Q: The target is bacterial translation initiation factor IF-1.

Target sequence: MKNNVTTIEGEVIENLPNTLFKIHLDESEKIIIGYLSGKMRKHYIKILPGDRVKVEMTPYDLDRGRIVYRKSS

Starting antibody Fv, numbered sequentially along each chain: VH: QVQLVQSGAEVKKPGASVKLSCKASGYTFTDYYTHWVRQAPGQSLEWLGWINPEYDVTQYSQKFQDRVTITRDTSARTSYMELSSLRSGDTAVYFCARRLSRSSGTPLEYWGKGTLVTVSS VL: DIQMTQSPDSLAVSLGERATINCKSSQSLFYSLVQKNLLAWYQQKPGQPPKVLIYWASTRASGVPDRFSASGSGTDFTLTISSLQAADVAVYYCHQSYTSRETFGQGTKVEIK

This is the structural model for those sequences.
């Protein structure tokens, strides 16, 4: 079955203005711009450099992904 | 129609810096990265870096990261590449380029004509 | 950084004969998000910027003649010109965009024998 959304793991490298994040993806080692999901914004989830995240991405936009999870450790 | 118009040729002495420009037209400048690639006479293509002009995020070649800076002016729809501490080996044609589309892994389809930078004592 | 190695460095082929260029990457270029190998082939003639021939390892760019084809996956890629023409004399480059720090191969010069 085809799926327009893929979840990819990565590391937050840097916080950017307007609650955006520079993320280094694990698989391709690409740098992308992450933004928080509405759920994470509602729960005031704080993201710091070094955090591990899960990012939803589509093949139609290589530059941006939606952060849906921050791994606890 | 996508066009990338680059600044004119430069002649520099070793130790100087050069700042080249690449003006974009025919597309929404902030929607696409601008890439910079150089080629010394008779040599291979060398990728220098890219800028995401929407968020002012850059990535540089490891070889050049200490000497190259890529910037942009979104109102002028222009990217700039500055190379410092020039040496004779930096004599090359410097290109700017944009991908075919926003899809991952599409090629660098649109190229400027290139700017010759000559570094001589 | 991913190293991209082309072979041969130069190639002389008779008109109408097949030309084959190889490119090897130091790591896999397969990106699961798009289910494609992020490898492109470019043609460059003197005094011109590069022109795209192939992307996603095997997809021919718009306007590129059928005699150009490409294959490969993972780390090993091949560009083939099935019947060399005079207009095909150029330098050919492979290029990876799998990582944020992109790299080109060193180039392969194709000449008429």
């Amino acid at each position: 079955m085809k799926n327009n959304v893929t979840t990819i793991e990565g590391e937050v490298i840097e916080n950017l203005p307007n609650t955006l994040f520079k993320i280094h993806l694990d698989e391709s080692e690409k740098i992308i711009i992450g933004y928080l999901s509405g759920k994470m914004r509602k729960h005031y989830i704080k993201i710091l450099p070094g955090d591990r995240v899960k990012v939803e991405m589509t093949p139609y936009d290589l530059d941006r992904g939606r952060i849906v999870y921050r791994k606890s450790s | 129609q996508v066009q990338l118009v680059q600044s004119g040729a430069e002649v520099k002495k070793p130790g100087a810096s050069v700042k080249l420009s690449c003006k974009a037209s025919g597309y929404t400048f902030t929607d696409y990265y601008t890439h910079w690639v150089r080629q010394a006479p008779g040599q291979s293509l060398e990728w220098l870096g890219w800028i995401n002009p929407e968020y002012d995020v850059t990535q540089y070649s490891q070889k050049f990261q200490d000497r190259v800076t890529i910037t942009r002016d979104t109102s002028a729809r222009t990217s700039y590449m500055e190379l410092s501490s020039l040496r004779s080996g930096d004599t090359a044609v410097y290109f700017c380029a944009r991908r075919l589309s926003r899809s991952s892994g599409t090629p660098l389809e649109y190229w400027g004509k290139g700017t010759l930078v000559t570094v001589s004592s | 950084d991913i190293q991209m190695t082309q072979s041969p460095d130069s190639l002389a082929v008779s008109l109408g004969e097949r030309a084959t260029i190889n490119c090897k990457s130091s790591q896999s270029l397969f990106y699961s998000l798009v289910q494609k190998n992020l490898l492109a082939w470019y043609q460059q003639k003197p005094g011109q910027p590069p022109k795209v021939l192939i992307y996603w390892a095997s997809t021919r760019a718009s306007g590129v003649p059928d005699r150009f084809s490409a294959s490969g996956s993972g780390t090993d890629f091949t560009l083939t010109i099935s019947s060399l023409q005079a207009a095909d004399v150029a330098v050919y480059y492979c290029h990876q965009s799998y990582t944020s720090r992109e790299t080109f191969g060193q180039g392969t010069k194709v000449e008429i024998k």

A: All structures and binding outcomes here are computed predictions, not measurements.

Q: With H: and L: marking the heavy and light chains, and target residues unprefixed, what does H:Tyr55Ile/L:Ser100Trp do?

A: It is predicted to be severely damaging. In the starting design, H:Tyr55 in CDR-H2 rests against Leu20, Ile33 and Arg64, while L:Ser100 in CDR-L3 touches Ile31 and hydrogen-bonds to its backbone. The variant has no reliable placement on the target, so its contacts cannot be read and neither edit can be singled out.

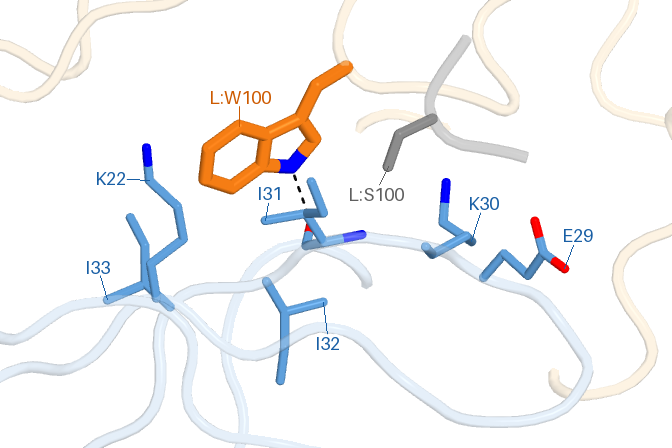
L:Ser100Trp near target Lys30, Ile31 and Ile33, with the old side chain gray, the new one orange and target residues blue. Each close-up shows one of several predicted models, with close polar atoms joined by dashes; some don't hold up in repeat predictions, and the text doesn't count them.

Q: How does H:Gln59Trp/L:Tyr31Leu fare?

A: This variant is a better predicted binder and becomes the baseline. H:Gln59 in CDR-H2 only grazes Ile31, whereas tryptophan lies against Ile13 and Ile31. In CDR-L1, L:Tyr31 contacts Glu27, Ser28 and Lys30, but leucine merely brushes Ser28, Lys30 and Leu62. Hydrogen bonds from L:Ser32 and L:Tyr98 to Glu27 also disappear. The added hydrophobic contact may outweigh these losses, though the two edits' contributions cannot be separated.

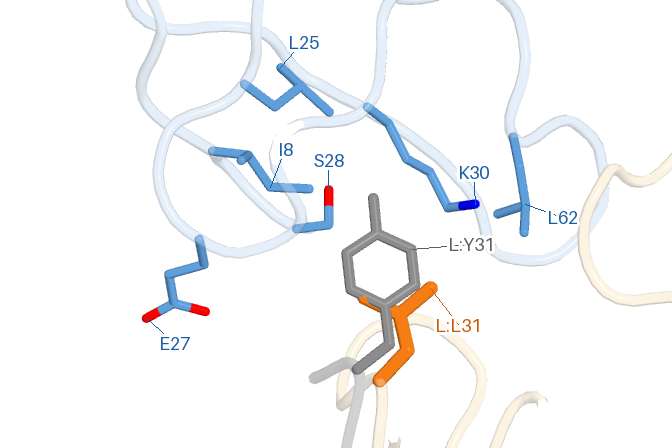
L:Tyr31Leu beside target Glu27, Ser28, Lys30 and Leu62.

Q: What about the neighboring CDR-L1 edit, L:Ser32Lys?

A: It is predicted to be advantageous and is carried forward. Neither the baseline's serine nor the new lysine keeps a lasting contact with the target, so the contacts do not explain the gain.

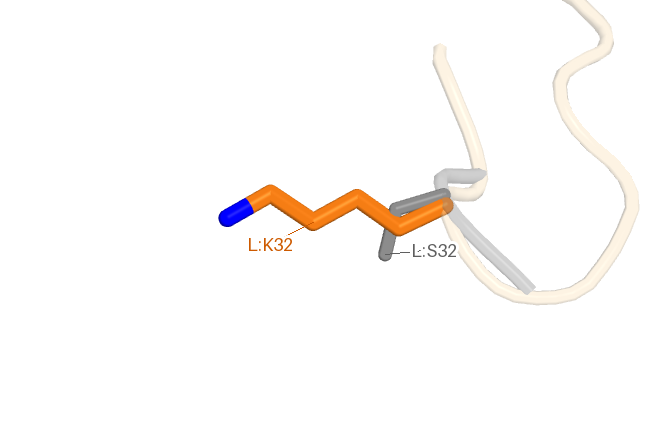
L:Ser32Lys, with no target residue near enough to draw.

Q: What happens with L:Ser100Val?

A: The variant is a much poorer predicted binder. Valine still touches Lys30 and Ile31, but it has no hydroxyl, and serine's hydrogen bond to the Ile31 backbone is gone. Elsewhere, H:Thr58 and H:Trp59 lose their hold on Lys22, while the light chain picks up contacts with Thr6 and Glu27. A small polar side chain probably helps keep the antibody aligned on this target strand.

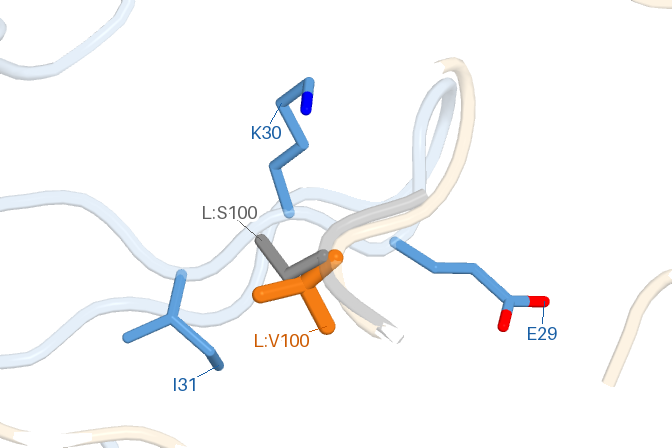
L:Ser100Val next to target Glu29, Lys30 and Ile31.

Q: And H:Tyr55Phe/L:Leu33Arg?

A: Together they are predicted to be highly damaging. Phenylalanine stays against Leu20 and Ile33 but lacks the hydrogen bond that the baseline's tyrosine makes to Arg64. In CDR-L1, L:Leu33 nestles among Met57, Thr58, Pro59 and Leu62. Arginine gives up Pro59 and Leu62, reaches Thr6 and Ile8, forms a salt bridge with Glu27 and hydrogen-bonds to the Thr58 backbone. These new bonds do not rescue the pair, and either edit could be responsible.

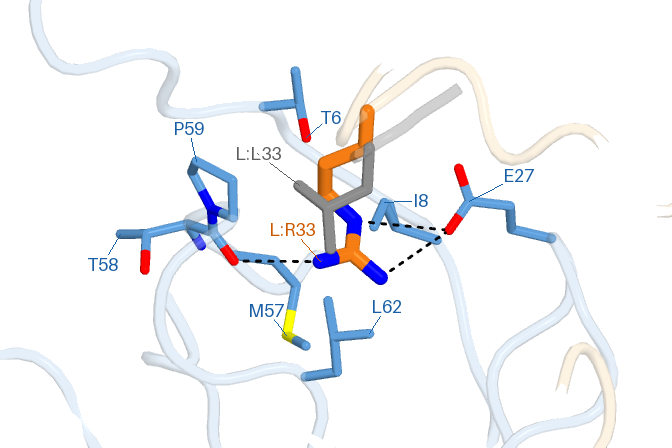
L:Leu33Arg among target Thr6, Ile8, Glu27, Met57, Thr58, Pro59 and Leu62.

Q: How does H:Ser104Arg in CDR-H3 compare with the baseline?

A: Predicted binding is far poorer. The serine hydrogen-bonds to Lys30 and touches Leu62. Arginine contacts both residues but loses the hydrogen bond and brings its positive charge close to that of Lys30. H:Trp59 also slips off Ile13. Replacing a compact hydrogen-bond partner with a long side chain of like charge is the likely problem.

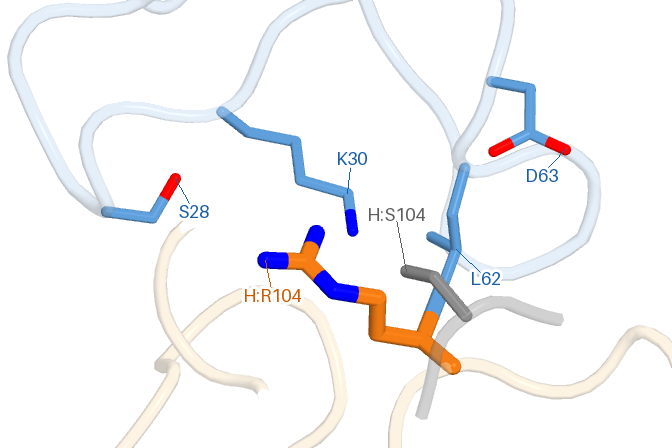
H:Ser104Arg beside target Lys30, Leu62 and Asp63.

Q: What does H:Arg99Lys, in the same loop, do?

A: It yields a better predicted binder, which becomes the baseline. Neither side chain engages the target consistently, and both are positive. Nearby, however, H:Ser104 gains side-chain and backbone hydrogen bonds to Asp63, and L:Thr99 comes against Glu29. H:Tyr33 draws back from Asp63, and H:Trp59 from Ile13. The benefit may be indirect, with lysine letting CDR-H3 settle differently.

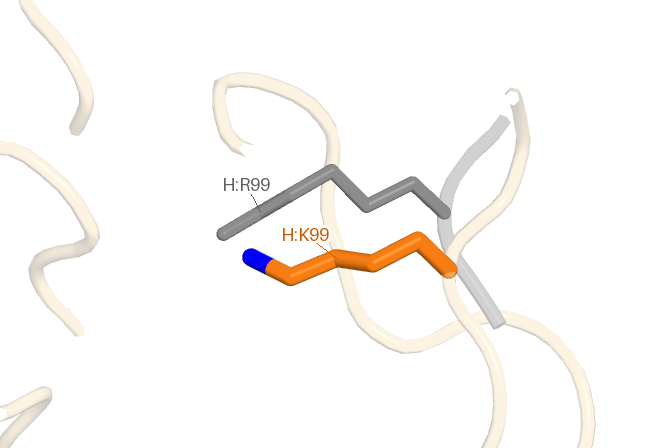
H:Arg99Lys, with no target residue close enough to be shown.

Q: What comes of H:Tyr33Asn/H:Ser104Trp?

A: A much poorer predicted binder results. H:Tyr33 in CDR-H1 only skims Ile31 and Asp63, and asparagine makes no persistent contact. Tryptophan trades the hydrogen bonds of H:Ser104 with Lys30 and Asp63 for packing against Lys30, Met57 and Leu62. Although H:Arg102 gains salt bridges to Asp61 and Asp63, L:Leu33 loses Thr58, Pro59 and Leu62. The bulky ring may crowd the light chain off that patch, but its effect is not isolated.

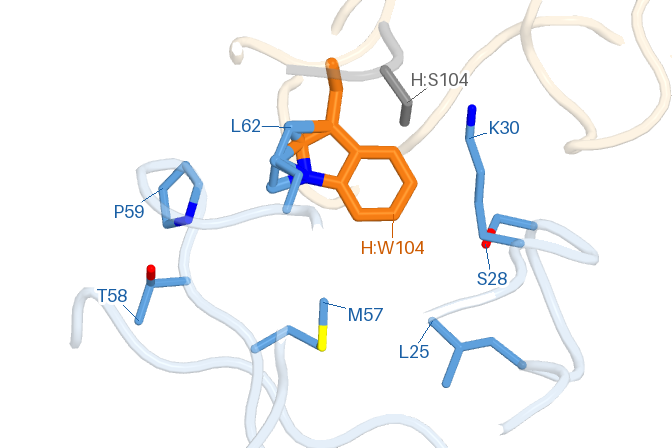
H:Ser104Trp near target Lys30, Met57, Pro59 and Leu62, with the old binder overlaid on the new pose.

Q: How about H:Tyr55Trp?

A: The edit is predicted to be strongly damaging. Tyrosine lies across Leu20 and Ile33 while hydrogen-bonding to Arg64. Tryptophan keeps Leu20 and reaches Asn18, but loses both Ile33 and the bond to Arg64. Being aromatic is apparently not enough here, and ring shape and the position of the polar group seem to matter.

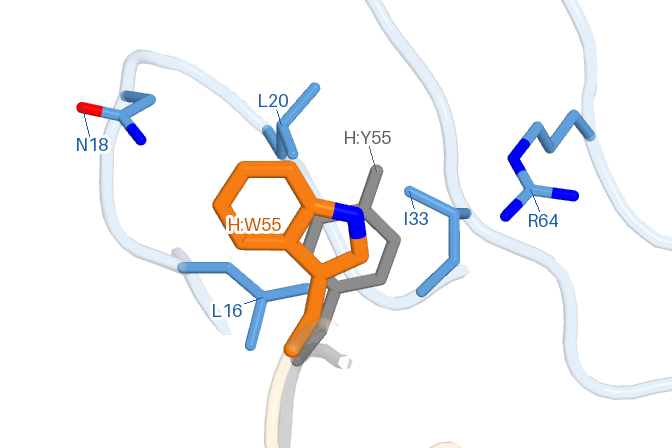
H:Tyr55Trp among target Asn18, Leu20, Ile33 and Arg64.

Q: What is the effect of L:Thr99Lys in CDR-L3?

A: It is predicted to be tolerated, with no clear gain, so the baseline stands. Threonine touches Glu29, and lysine adds a salt bridge to that contact. H:Tyr33 gains a hydrogen bond to Asp63, while H:Ser104 loses its bond to Lys30. These changes may cancel, and salt bridges often contribute little when water competes for the charges.

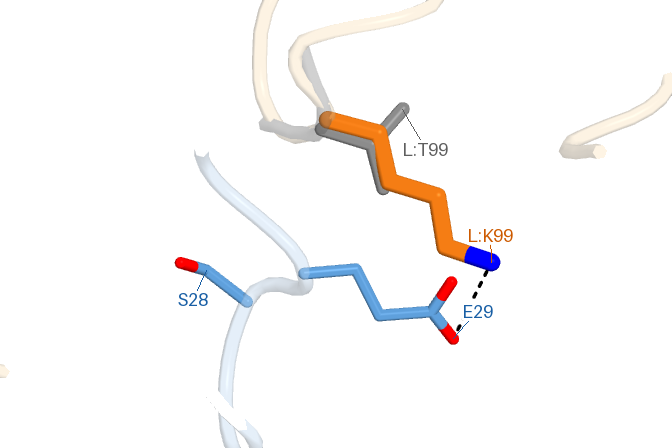
L:Thr99Lys next to target Ser28 and Glu29.

Q: And H:Tyr33Phe?

A: Predicted binding is essentially unchanged, and the edit is not kept. Tyrosine makes only glancing contact with Ile31 and Asp63, while phenylalanine rests against Asp63. Elsewhere, L:Thr99 parts from Glu29. The hydroxyl of H:Tyr33 appears dispensable, which fits its lack of a hydrogen bond to the target in the baseline.

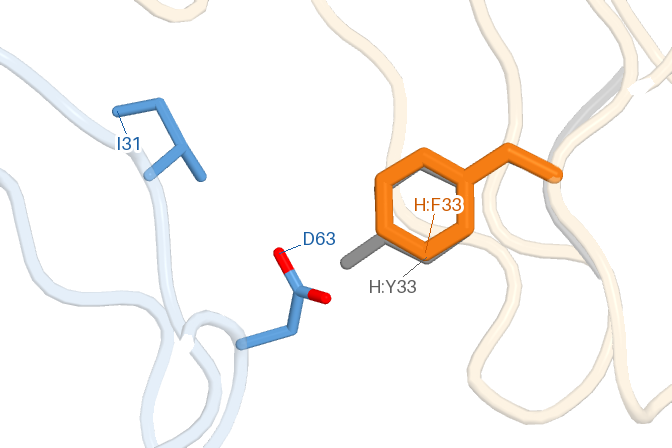
H:Tyr33Phe beside target Ile31 and Asp63.

Q: How does H:Tyr55Ile/H:Gly105Phe turn out?

A: This pair makes a far poorer predicted binder. Isoleucine retains Ile33 but loses tyrosine's contact with Leu20 and its bond to Arg64. In CDR-H3, H:Gly105 scarcely reaches Leu62, whereas phenylalanine presses against Lys30 and Leu62. L:Tyr98 also loses its backbone hydrogen bond to Lys30. Removing the tyrosine or crowding Lys30 could each contribute.

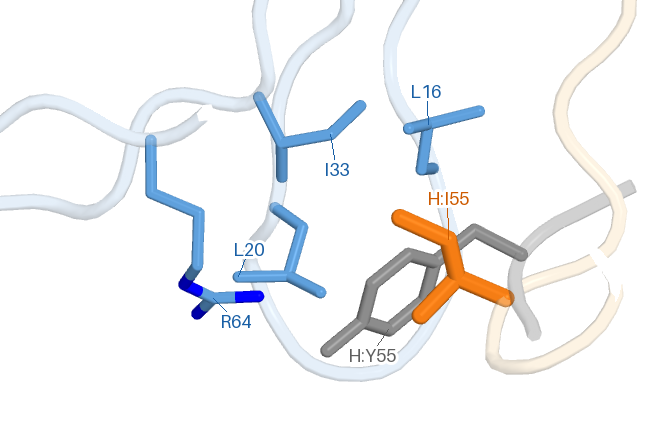
H:Tyr55Ile near target Leu16, Leu20, Ile33 and Arg64.

Q: What does H:Val57Arg in CDR-H2 do?

A: It is predicted to be very damaging. The valine fits against Leu16, Lys22 and Ile33. With arginine, the model finds no dependable binding arrangement, so there are no new contacts to interpret. A long, positive side chain plausibly suits neither the hydrophobic residues nor the neighboring lysine.

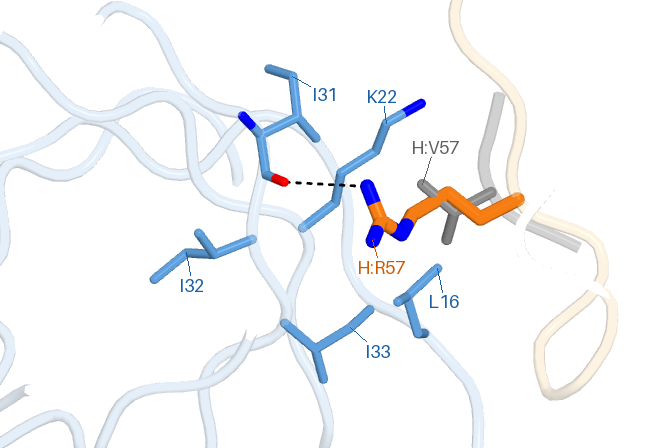
H:Val57Arg with target Leu16, Lys22 and Ile33.

Q: What about L:Leu33Gln?

A: The variant is a markedly poorer predicted binder. Leucine contacts Met57, Thr58, Pro59 and Leu62. Glutamine keeps Leu62, touches Ile8 and hydrogen-bonds to the backbone of Thr58 and Asp61, but leaves Met57 and Pro59. As with arginine in the earlier paired edit, new polar bonds seem a poor substitute for covering this largely hydrophobic patch.

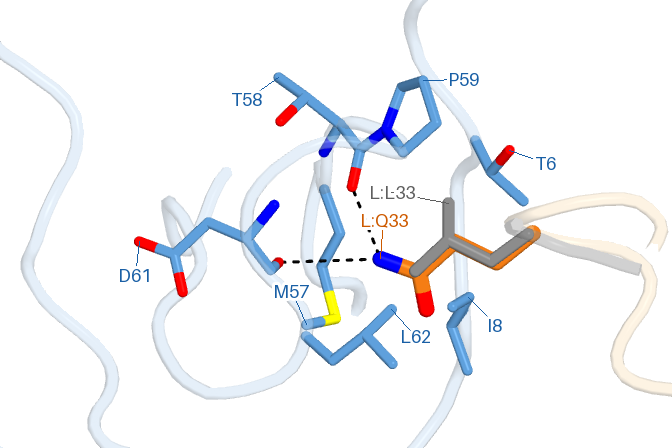
L:Leu33Gln among target Ile8, Met57, Thr58, Pro59, Asp61 and Leu62.

Q: How does H:Tyr55Ala fare?

A: The prediction is for heavy damage to binding. Alanine touches only Ile33, giving up Leu20 and the bond to Arg64. The backbone hydrogen bonds from H:Thr58 to Lys22 and from H:Ser104 to Asp63 vanish too, and a new salt bridge between H:Arg102 and Asp61 does not compensate. The tyrosine may help position the heavy chain beyond its own site.

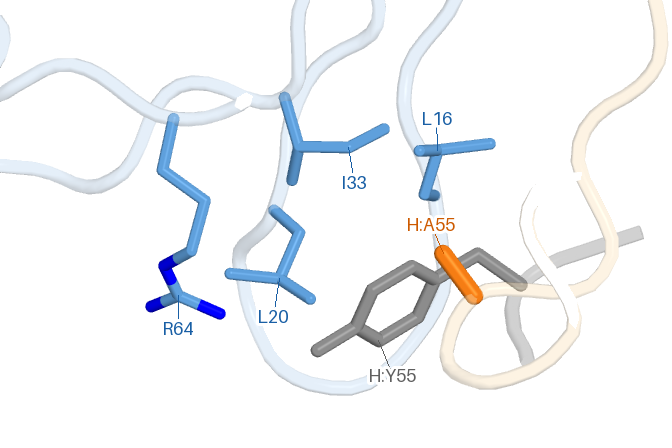
H:Tyr55Ala near target Leu20, Ile33 and Arg64.

Q: And H:Tyr55Thr?

A: This too is a much poorer predicted binder. Threonine keeps Ile33 alone, and the same backbone bonds to Lys22 and Asp63 are lost as with alanine. It does carry a hydroxyl, but presumably on too short a side chain to reach Arg64 or cover Leu20.

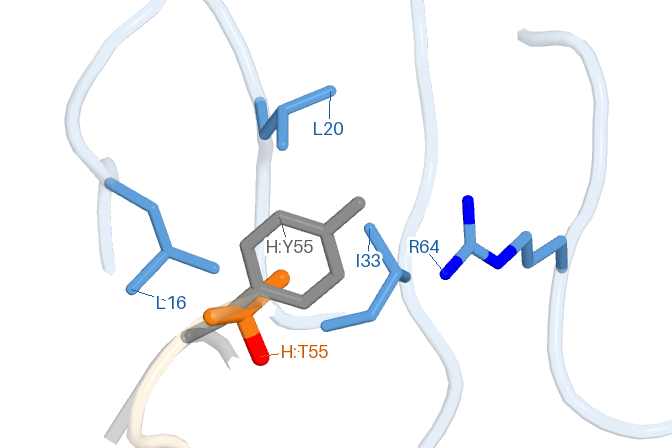
H:Tyr55Thr facing target Leu20, Ile33 and Arg64.

Q: What happens with H:Tyr55Arg?

A: It is predicted to be severely damaging. Arginine reaches Leu20 but loses Ile33 and the hydrogen bond to Arg64, whose charge it shares. Every replacement tried here gives up some of tyrosine's interactions, suggesting that the site needs the ring and hydroxyl together.

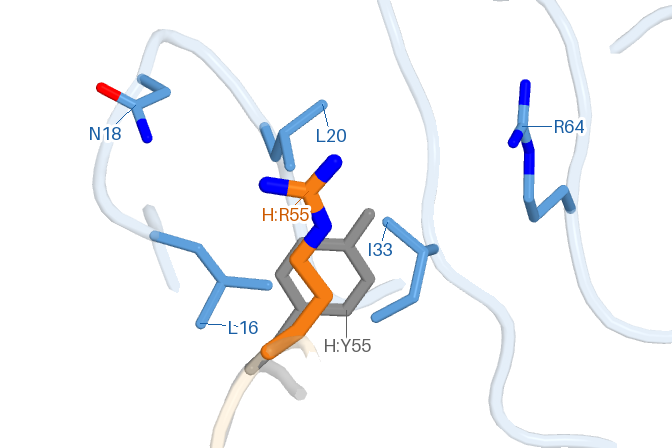
H:Tyr55Arg beside target Asn18, Leu20, Ile33 and Arg64.

Q: Which design is best overall?

A: The baseline carrying H:Gln59Trp/H:Arg99Lys/L:Tyr31Leu/L:Ser32Lys is a far better predicted binder than the starting design, and its interface is modelled with confidence.

Final sequence: VH: QVQLVQSGAEVKKPGASVKLSCKASGYTFTDYYTHWVRQAPGQSLEWLGWINPEYDVTWYSQKFQDRVTITRDTSARTSYMELSSLRSGDTAVYFCARKLSRSSGTPLEYWGKGTLVTVSS VL: DIQMTQSPDSLAVSLGERATINCKSSQSLFLKLVQKNLLAWYQQKPGQPPKVLIYWASTRASGVPDRFSASGSGTDFTLTISSLQAADVAVYYCHQSYTSRETFGQGTKVEIK

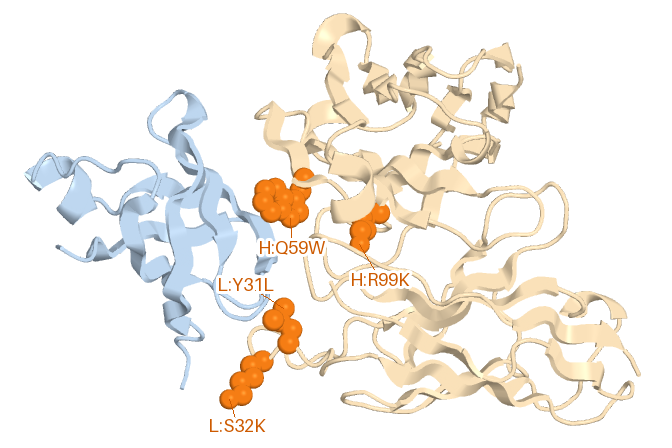
The final complex, with the target pale blue, the binder pale orange and side chains that differ from the start as orange spheres.

Q: What does this target want from a binder?

A: The predictions favor close-fitting cover of two hydrophobic patches. CDR-H2 handles one, with H:Tyr55 spanning Leu20 and Ile33 and bonding to Arg64, compact H:Val57 against Leu16, Lys22 and Ile33, and H:Trp59 against Lys22 and Ile31. H:Glu54 adds a salt bridge to Arg64. CDR-L1 covers the other, with nonpolar L:Leu33 on Met57, Pro59 and Leu62, flanked by L:Leu31 and L:Val34.

Between the patches, small hydrogen-bonding residues are favored: L:Ser100 for the Ile31 backbone, and H:Ser104 for Lys30 and Asp63. Backbone bonds from L:Ser97 and L:Tyr98 to Lys30, and from H:Thr58 to Lys22, complete the fit. Lysines at H:99 and L:32 help predicted binding without steady contact of their own, while H:33 accepts phenylalanine and L:99 accepts lysine.

The predictions argue against replacing H:Tyr55, enlarging H:Ser104 or L:Ser100, putting arginine at H:57 or H:104 near the target's lysines, and trading the hydrophobic contact of L:Leu33 for polar bonds.